# A minibinder for cyclic pyranopterin monophosphate synthase

The surface covered by this binder lay along a helix of the target, a probable cyclic pyranopterin monophosphate synthase from Euryarchaeota. The helix displayed alanine, isoleucine and leucine side chains, and it was flanked by a lysine-rich loop and the edge of a strand.

Target sequence: MKLTHVDEKGVKMVEVGHKDVVFRKAIAKGKIRLKPETIKLIQEGKTKKGNVLAAAQIAGILAVKRTWEIIPLCHPIPLTGVDISFEFGEDYIEATCEVRAYYKTGVEMEALTGVSVALLTIWDMVKAVEKDEKGQYPVTRIYDIRVVEKIKGNYL

The binder was a helical protein of 92 residues.

Starting sequence: MSKNYTIEERVEAMMELAEGMLKLAGKEMDPEIRAALLKLFTASAKGKKLEEFSKDEQDELRAAARFAANRVFPDNPGLANDLYKALMNLLK

Here is the predicted structure of the unmutated complex.
């Protein structure tokens, strides 16, 4: 496996034509900070658009397959599984996305995409209650997006 | 005063969101997918868990979720199954 290289003309795609197809898994995480009142509304299911977390989970699953269309150096990958879950804090929600495939390259960009779209969907669904009277977002932040695990090999 | 949304208002909002999501996935909201999602979202909007519906209704809801998931990912049984589970989470 080779790292992506940057030269004076920009970044280069990873060469994948000679690599073996093996099991790949990646786990990414990220957080969205929300007002405590908004967290309570999500937990109680009282937002206008219904179940915010189920909608974010669905959106993330749909988006992961489209990662190569968004990230210019990513290849289309035939994914075999995507799991998205959430944990609550007092003033944040943490999303976790696990992606699995049998392929020549890793799937961490797909996992990052799943987390990112899930968090953006939460933001979009709660934006009316997160805005202040001037239409700004004084509290709302997406942060701490990271890859927490990558696995290459015959893990079943 | 707190606002409570009717079942119809919640279903309408969820259908609008689903249409947007399907467009982003490169899919159309055809009448069969629409019928399946309408069934799921109507049940979800009632605020009942899957176990609280009759056995016939539970079977219909599972069939609707499976149909929608398979229509979105017709050539990827793994992703279709993950989407099916996510759709069923609407009823938990």
């Amino acid at each position: 496996m080779k790292l992506t290289h940057v030269d004076e003309k920009g970044v280069k795609m990873v060469e994948v034509g000679h690599k073996d197809v093996v099991f790949r898994k990646a786990i990414a995480k990220g957080k969205i900070r929300l007002k405590p009142e908004t967290i309570k509304l999500i937990q109680e299911g009282k937002t206008k658009k219904g179940n915010v977390l189920a909608a974010a989970q669905i959106a993330g699953i749909l988006a992961v397959k489209r990662t190569w269309e968004i990230i210019p150096l990513c290849h289309p990958i035939p994914l075999t599984g995507v799991d998205i879950s959430f944990e609550f804090g007092e003033d944040y929600i943490e999303a976790t996305c696990e992606v699995r495939a049998y392929y020549k390259t890793g799937v961490e960009m797909e996992a990052l995409t799943g987390v990112s779209v899930a968090l953006l969907t939460i933001w979009d669904m709660v934006k009316a209650v997160e805005k202040d009277e001037k239409g700004q977002y004084p509290v709302t932040r997406i942060y701490d997006i990271r890859v927490v695990e990558k696995i290459k090999g015959n893990y079943l | 005063m707190s606002k409570n949304y009717t079942i119809e208002e919640r279903v309408e909002a969820m259908m609008e969101l689903a249409e947007g999501m399907l467009k982003l996935a490169g899919k159309e909201m055809d009448p069969e997918i629409r019928a399946a999602l309408l069934k799921l979202f109507t049940a979800s909007a009632k605020g009942k868990k899957l176990e609280e519906f009759s056995k016939d209704e539970q079977d219909e809801l599972r069939a609707a979720a499976r149909f929608a998931a398979n229509r979105v990912f017709p050539d990827n049984p793994g992703l279709a199954n993950d989407l099916y589970k996510a759709l069923m989470n609407l009823l938990k």

Nothing was measured in a laboratory: both the structures and the outcomes came from a computational model.

At the start, binder helix 1 set M21 against target A55, I58, A59 and L62, while binder helix 4 ran from target A54 and Q57 to the strand at target V82. In each step, one mutation was made in the best design so far and compared with it.

## Step 1: E8K

Binder E8, in helix 1, had no lasting contact with the target. Reversing its charge with lysine left predicted binding about the same, and the mutation was not kept. K8 also found no partner, which probably explains the tolerance, although a few contacts shifted elsewhere.

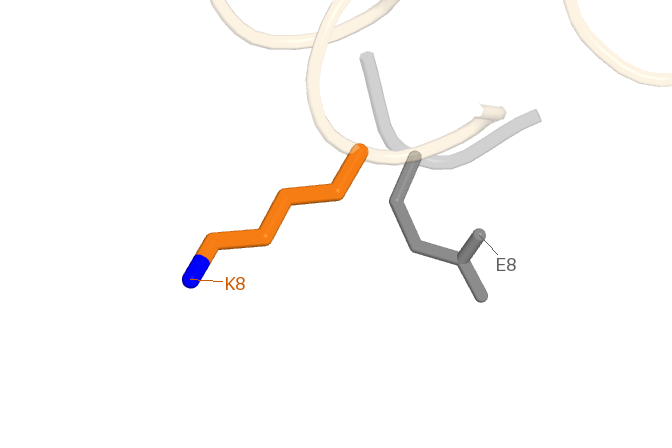
Close-up of E8K, with the old side chain gray and the new one orange; target residues, blue in the close-ups, are too distant to appear here. Here and below, any dashes link polar atoms that lie close in one sampled model; only those that persist from model to model count as bonds in the text.

## Step 2: L90N

Binder L90, near the end of helix 4, rested against target A54. With asparagine there, the design was predicted to bind worse, so leucine stayed. N90 still reached A54, but a polar amide is presumably a poorer partner than leucine for a methyl group.

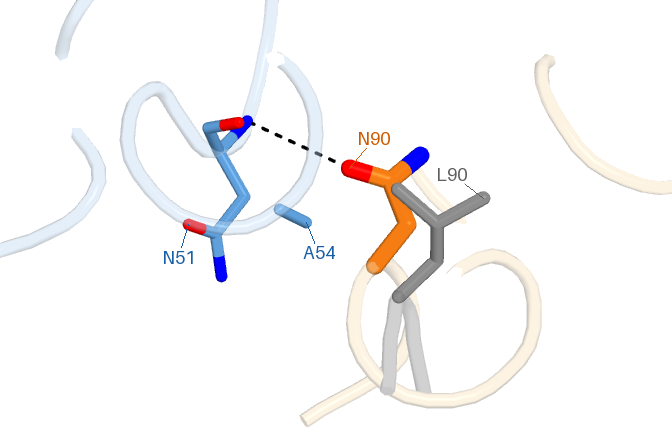
L90N beside target N51 and A54.

## Step 3: L79Y

Tyrosine replaced binder L79, a helix 4 residue that lay over target L79, G81 and V82. By the model, this variant was far less likely to bind, and it was discarded. Y79 instead touched target K65 and hydrogen-bonded to the backbone of target I77. Binder D82 gained a salt bridge to target K65, but binder N76, D82 and L83 each lost an original contact. The ring was probably too large for the leucine's place and disturbed its neighbors.

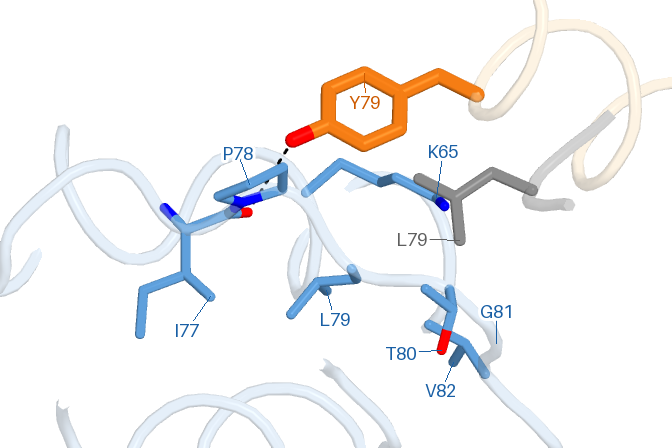
L79Y with target K65 and the stretch from I77 to V82.

## Step 4: D82Y

Binder D82, in helix 4, touched target V82 and hydrogen-bonded to its backbone, close to the like charge of target D83. Changing it to tyrosine made predicted binding far worse, and aspartate was retained. The model could not place this variant reliably, so its contacts offered no explanation. A bulky ring may simply not fit against the strand.

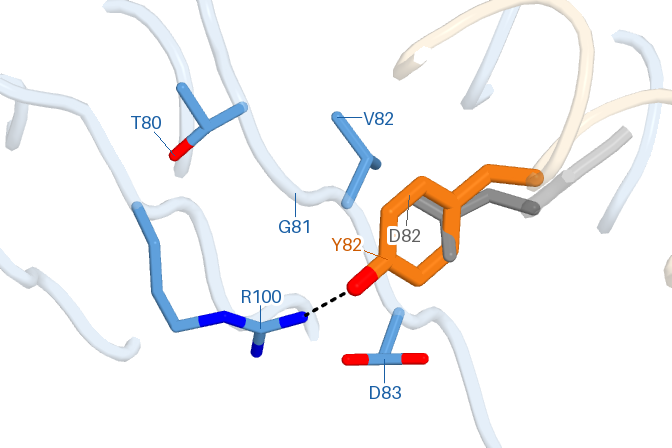
D82Y near target G81, V82, D83 and R100.

## Step 5: A86H

Binder A86, in helix 4, sat against target Q57 and was mutated to histidine. The variant was predicted to bind far worse and was dropped. No dependable arrangement of the complex emerged. Crowding is a plausible cause, since alanine often occupies places where helices approach too closely to admit a ring.

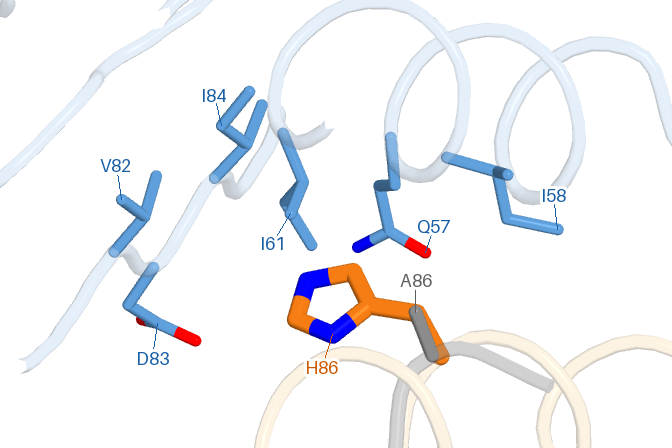
A86H among target Q57, I58, I61 and V82 to I84.

## Step 6: D82E

Glutamate lengthened binder D82, the residue bonded to the backbone of target V82, while preserving its charge. The model rated this design less likely to bind, and it was set aside. E82 still touched V82 and formed a salt bridge with target R100, but the backbone hydrogen bond was gone. The new ion pair apparently did not repay that loss.

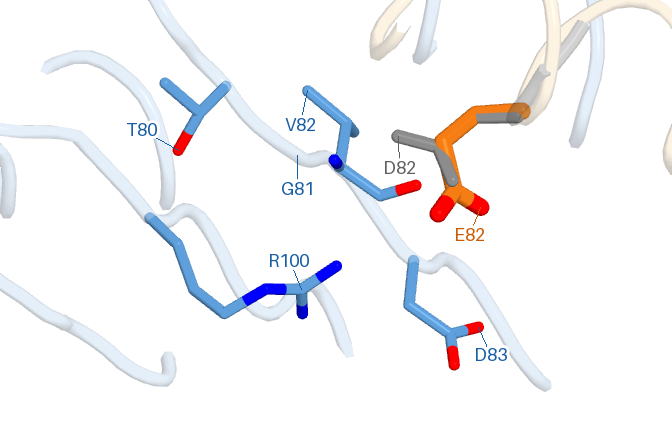
D82E with target V82, D83 and R100.

## Step 7: R10V

Binder R10, in helix 1, only grazed target G45, K46 and K48. Valine in its place worsened predicted binding and was not adopted. V10 made faint contact with target K48 and G50. Such marginal contacts explain little, though valine's branched side chain is generally unfavorable in a helix.

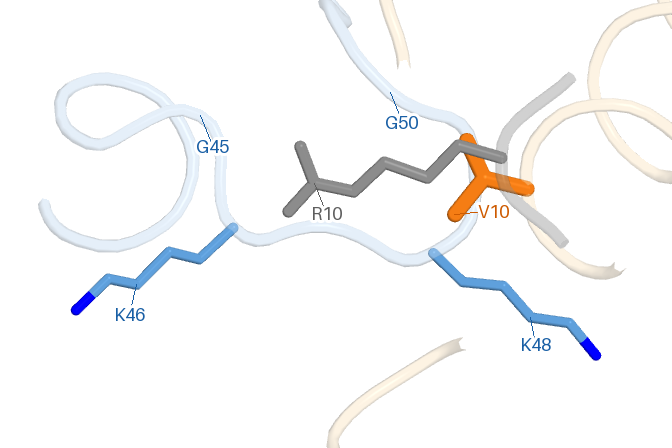
R10V near target G45, K46, K48 and G50.

## Step 8: Y5D

Aspartate replaced binder Y5, a loop residue that leaned on target K48. Binding became less likely, by the model, so tyrosine remained. D5 scarcely reached K48 and formed no salt bridge with it. A broad ring along the lysine's hydrocarbon stem seems to have been worth more than an opposite charge on a short side chain.

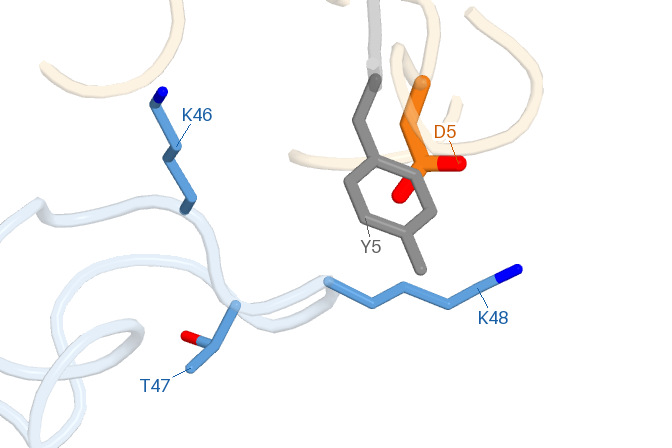
Y5D beside target K46, T47 and K48.

## Step 9: M21L

Binder M21, in helix 1, covered the nonpolar patch of target A55, I58, A59 and L62. Leucine made no appreciable difference to predicted binding, and the design kept methionine. L21 lost A55 but held the rest, while binder L24 and A25 picked up target A59 and L62, respectively. A nonpolar side chain of similar size appeared to serve equally well.

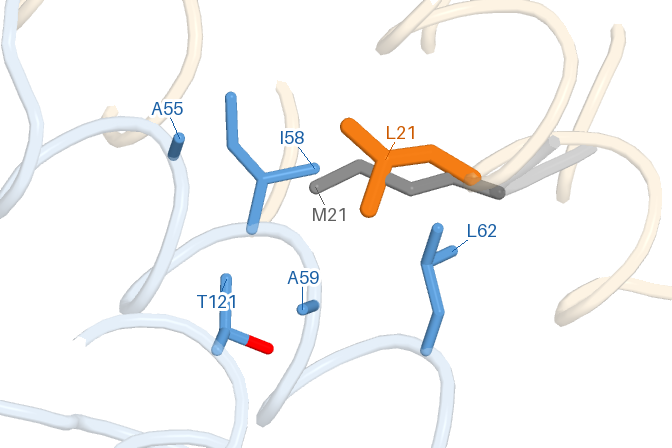
M21L against target A55, I58, A59, L62 and T121.

## Step 10: D82N

Asparagine removed the charge of binder D82, which bonded to the backbone of target V82 and lay near target D83. This variant was predicted to bind worse and was not carried forward. N82 kept a hydrogen bond to that backbone and added contact with target G81, so the contacts did not explain the decline. One reading, consistent with D82Y and D82E, is that the site favored both the short reach and the charge of aspartate.

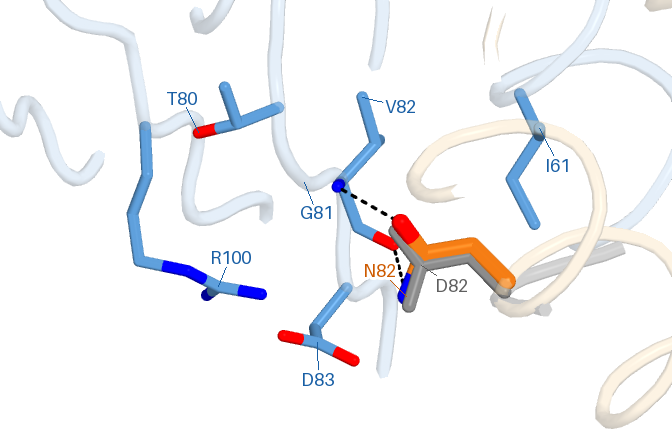
D82N with target G81, V82, D83 and R100.

## Step 11: A25Q

Binder A25, in helix 1, lightly brushed target L62 and R66 before its mutation to glutamine. The model judged the result less likely to bind, and alanine stayed. Q25 lay against L62 and hydrogen-bonded to its backbone, but binder M21 lost touch with target A55. The longer side chain may have eased helix 1 out of position.

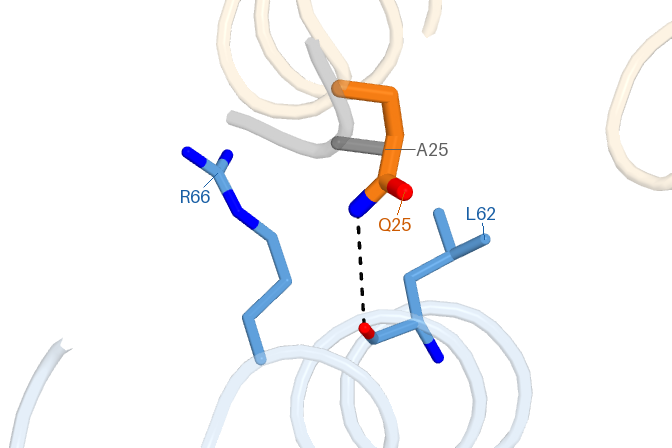
A25Q beside target L62 and R66.

## Step 12: L83F

Phenylalanine replaced binder L83, which met target I58 from helix 4. Predicted binding was far worse, and the mutation was rejected. F83 touched both target I58 and L62, while binder M21 again lost target A55. Although the ring was suitably nonpolar, its bulk probably wedged the surrounding surfaces apart.

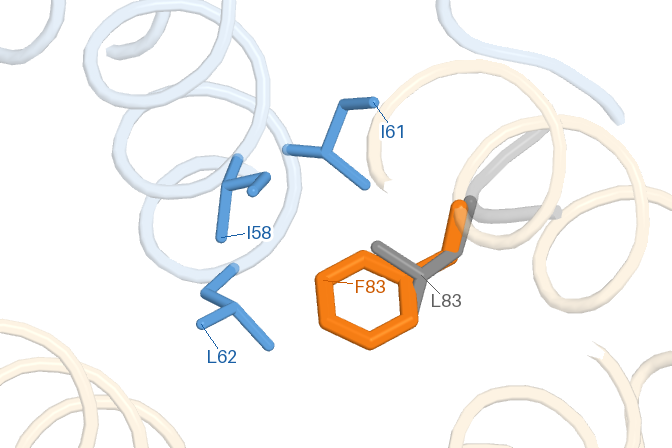
L83F against target I58, I61 and L62.

## Step 13: M21Y

Binder M21, on the patch formed by target A55, I58, A59 and L62, was next changed to tyrosine. The design was predicted to bind worse, so methionine remained. Y21 preserved those contacts, reached target T121 and hydrogen-bonded to the backbone of target A55. Since leucine had been tolerated, the cost likely came from fitting a rigid ring and its hydroxyl into a nonpolar site.

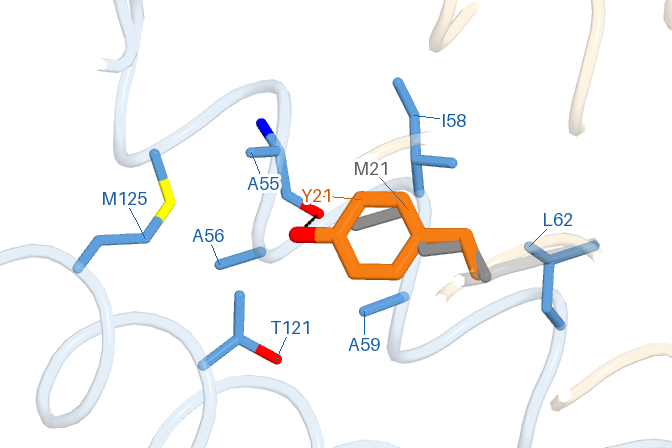
M21Y among target A55, I58, A59, L62, T121 and M125.

## Step 14: R10K

Lysine replaced binder R10, at the fringe of target G45, K46 and K48. By the model, binding was about as likely as before, and arginine was left in place. K10 only skimmed K48. Together with R10V, this suggested that a long, positive, helix-compatible side chain suited the position, whatever its exact contacts.

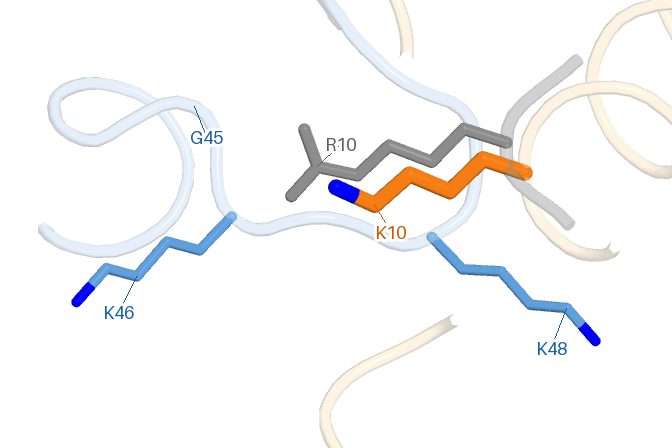
R10K near target G45, K46 and K48.

## Step 15: N76E

Binder N76, in the loop before helix 4, hydrogen-bonded to the backbone of target L79. With glutamate there, the variant was predicted to bind better and became the best design so far. E76 exchanged that bond for a salt bridge with target K65. Binder L79 also reached K65, and binder A25 settled against target L62. Pairing a charge with the lysine at the rim of the nonpolar patch was the likely benefit.

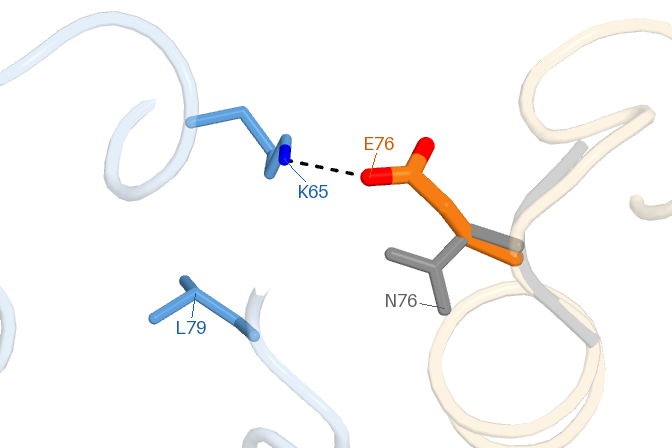
N76E with target K65 and L79.

## Step 16: L37A

In the design carrying N76E, alanine replaced binder L37, a helix 2 residue with no persistent target contact. The model found binding more likely, and the mutation was kept. A37 did not engage the target either, but binder L24 gained contact with target L62, and binder L90 with target I58. The effect was presumably indirect, perhaps a change in how the binder's helices sat together.

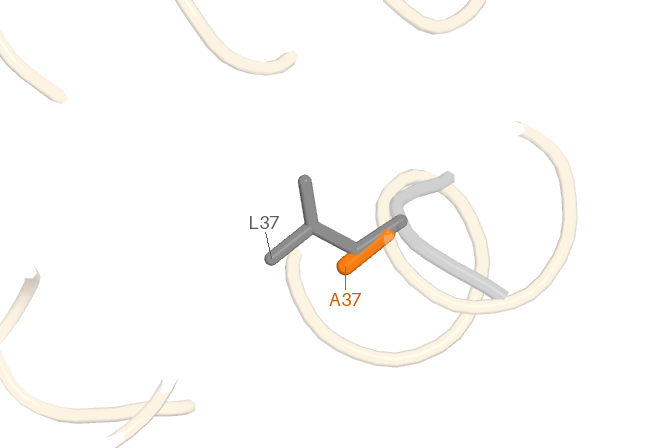
L37A, with no target residue near enough to be shown.

## Step 17: M14Q

In the N76E/L37A design, binder M14 of helix 1 lay against target K49 and G50. Its mutation to glutamine gave a design predicted to bind far better, which was retained. Q14 hydrogen-bonded to the backbone of K49. Binder E76 added a hydrogen bond to the backbone of target L79, and binder M21 gained target A59, although some contacts lapsed, including that of binder L17 with target M125. Glutamine probably suited the exposed loop backbone because it offers methionine's reach with a polar tip.

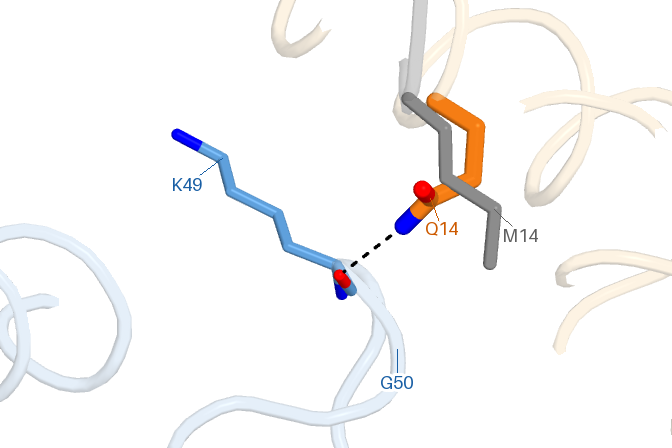
M14Q beside target K49 and G50.

## The resulting design

The best design overall was M14Q/L37A/N76E, which was predicted to bind far better than the start, with a confidently modelled interface.

Final sequence: MSKNYTIEERVEAQMELAEGMLKLAGKEMDPEIRAAALKLFTASAKGKKLEEFSKDEQDELRAAARFAANRVFPDEPGLANDLYKALMNLLK

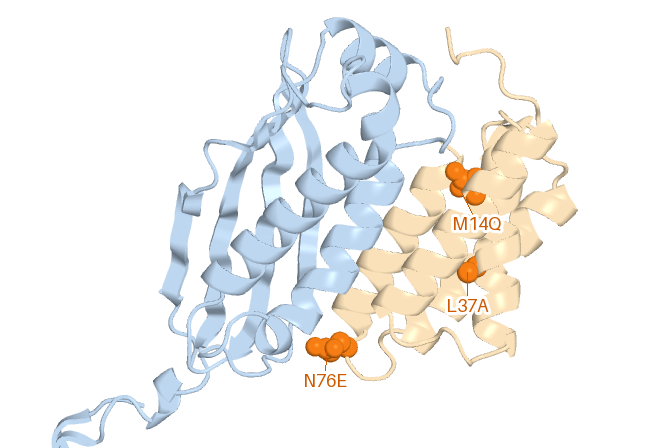
The whole final complex, with the target pale blue, the binder pale orange and the side chains of M14Q/L37A/N76E as orange spheres.

## What this target wants from a binder

The predictions favored a closely fitted nonpolar center over target A54, A55, I58, A59 and L62, supplied by binder M21, L24, A25, L83, A86, L87 and L90, with binder F73 and L79 alongside. Binder position 21 accepted methionine or leucine. Leucine fared better than the alternatives tried at positions 79, 83 and 90, as did alanine at 25 and 86.

Around that center, the model preferred polar groups of matching reach: binder Q14 at the backbone of target K49, binder E76 at target K65, and binder D82 at the backbone of target V82. It also favored the ring of binder Y5 on target K48, arginine or lysine at binder position 10 and, away from the interface, alanine at 37.

The changes to avoid, by these predictions, were chiefly new rings at binder positions 79, 82, 83 and 86, and less severely at 21. Even close relatives of aspartate were disfavored at 82, and an added hydrogen bond or salt bridge was no assurance of better predicted binding when the side chain carrying it was larger than its site appeared to allow.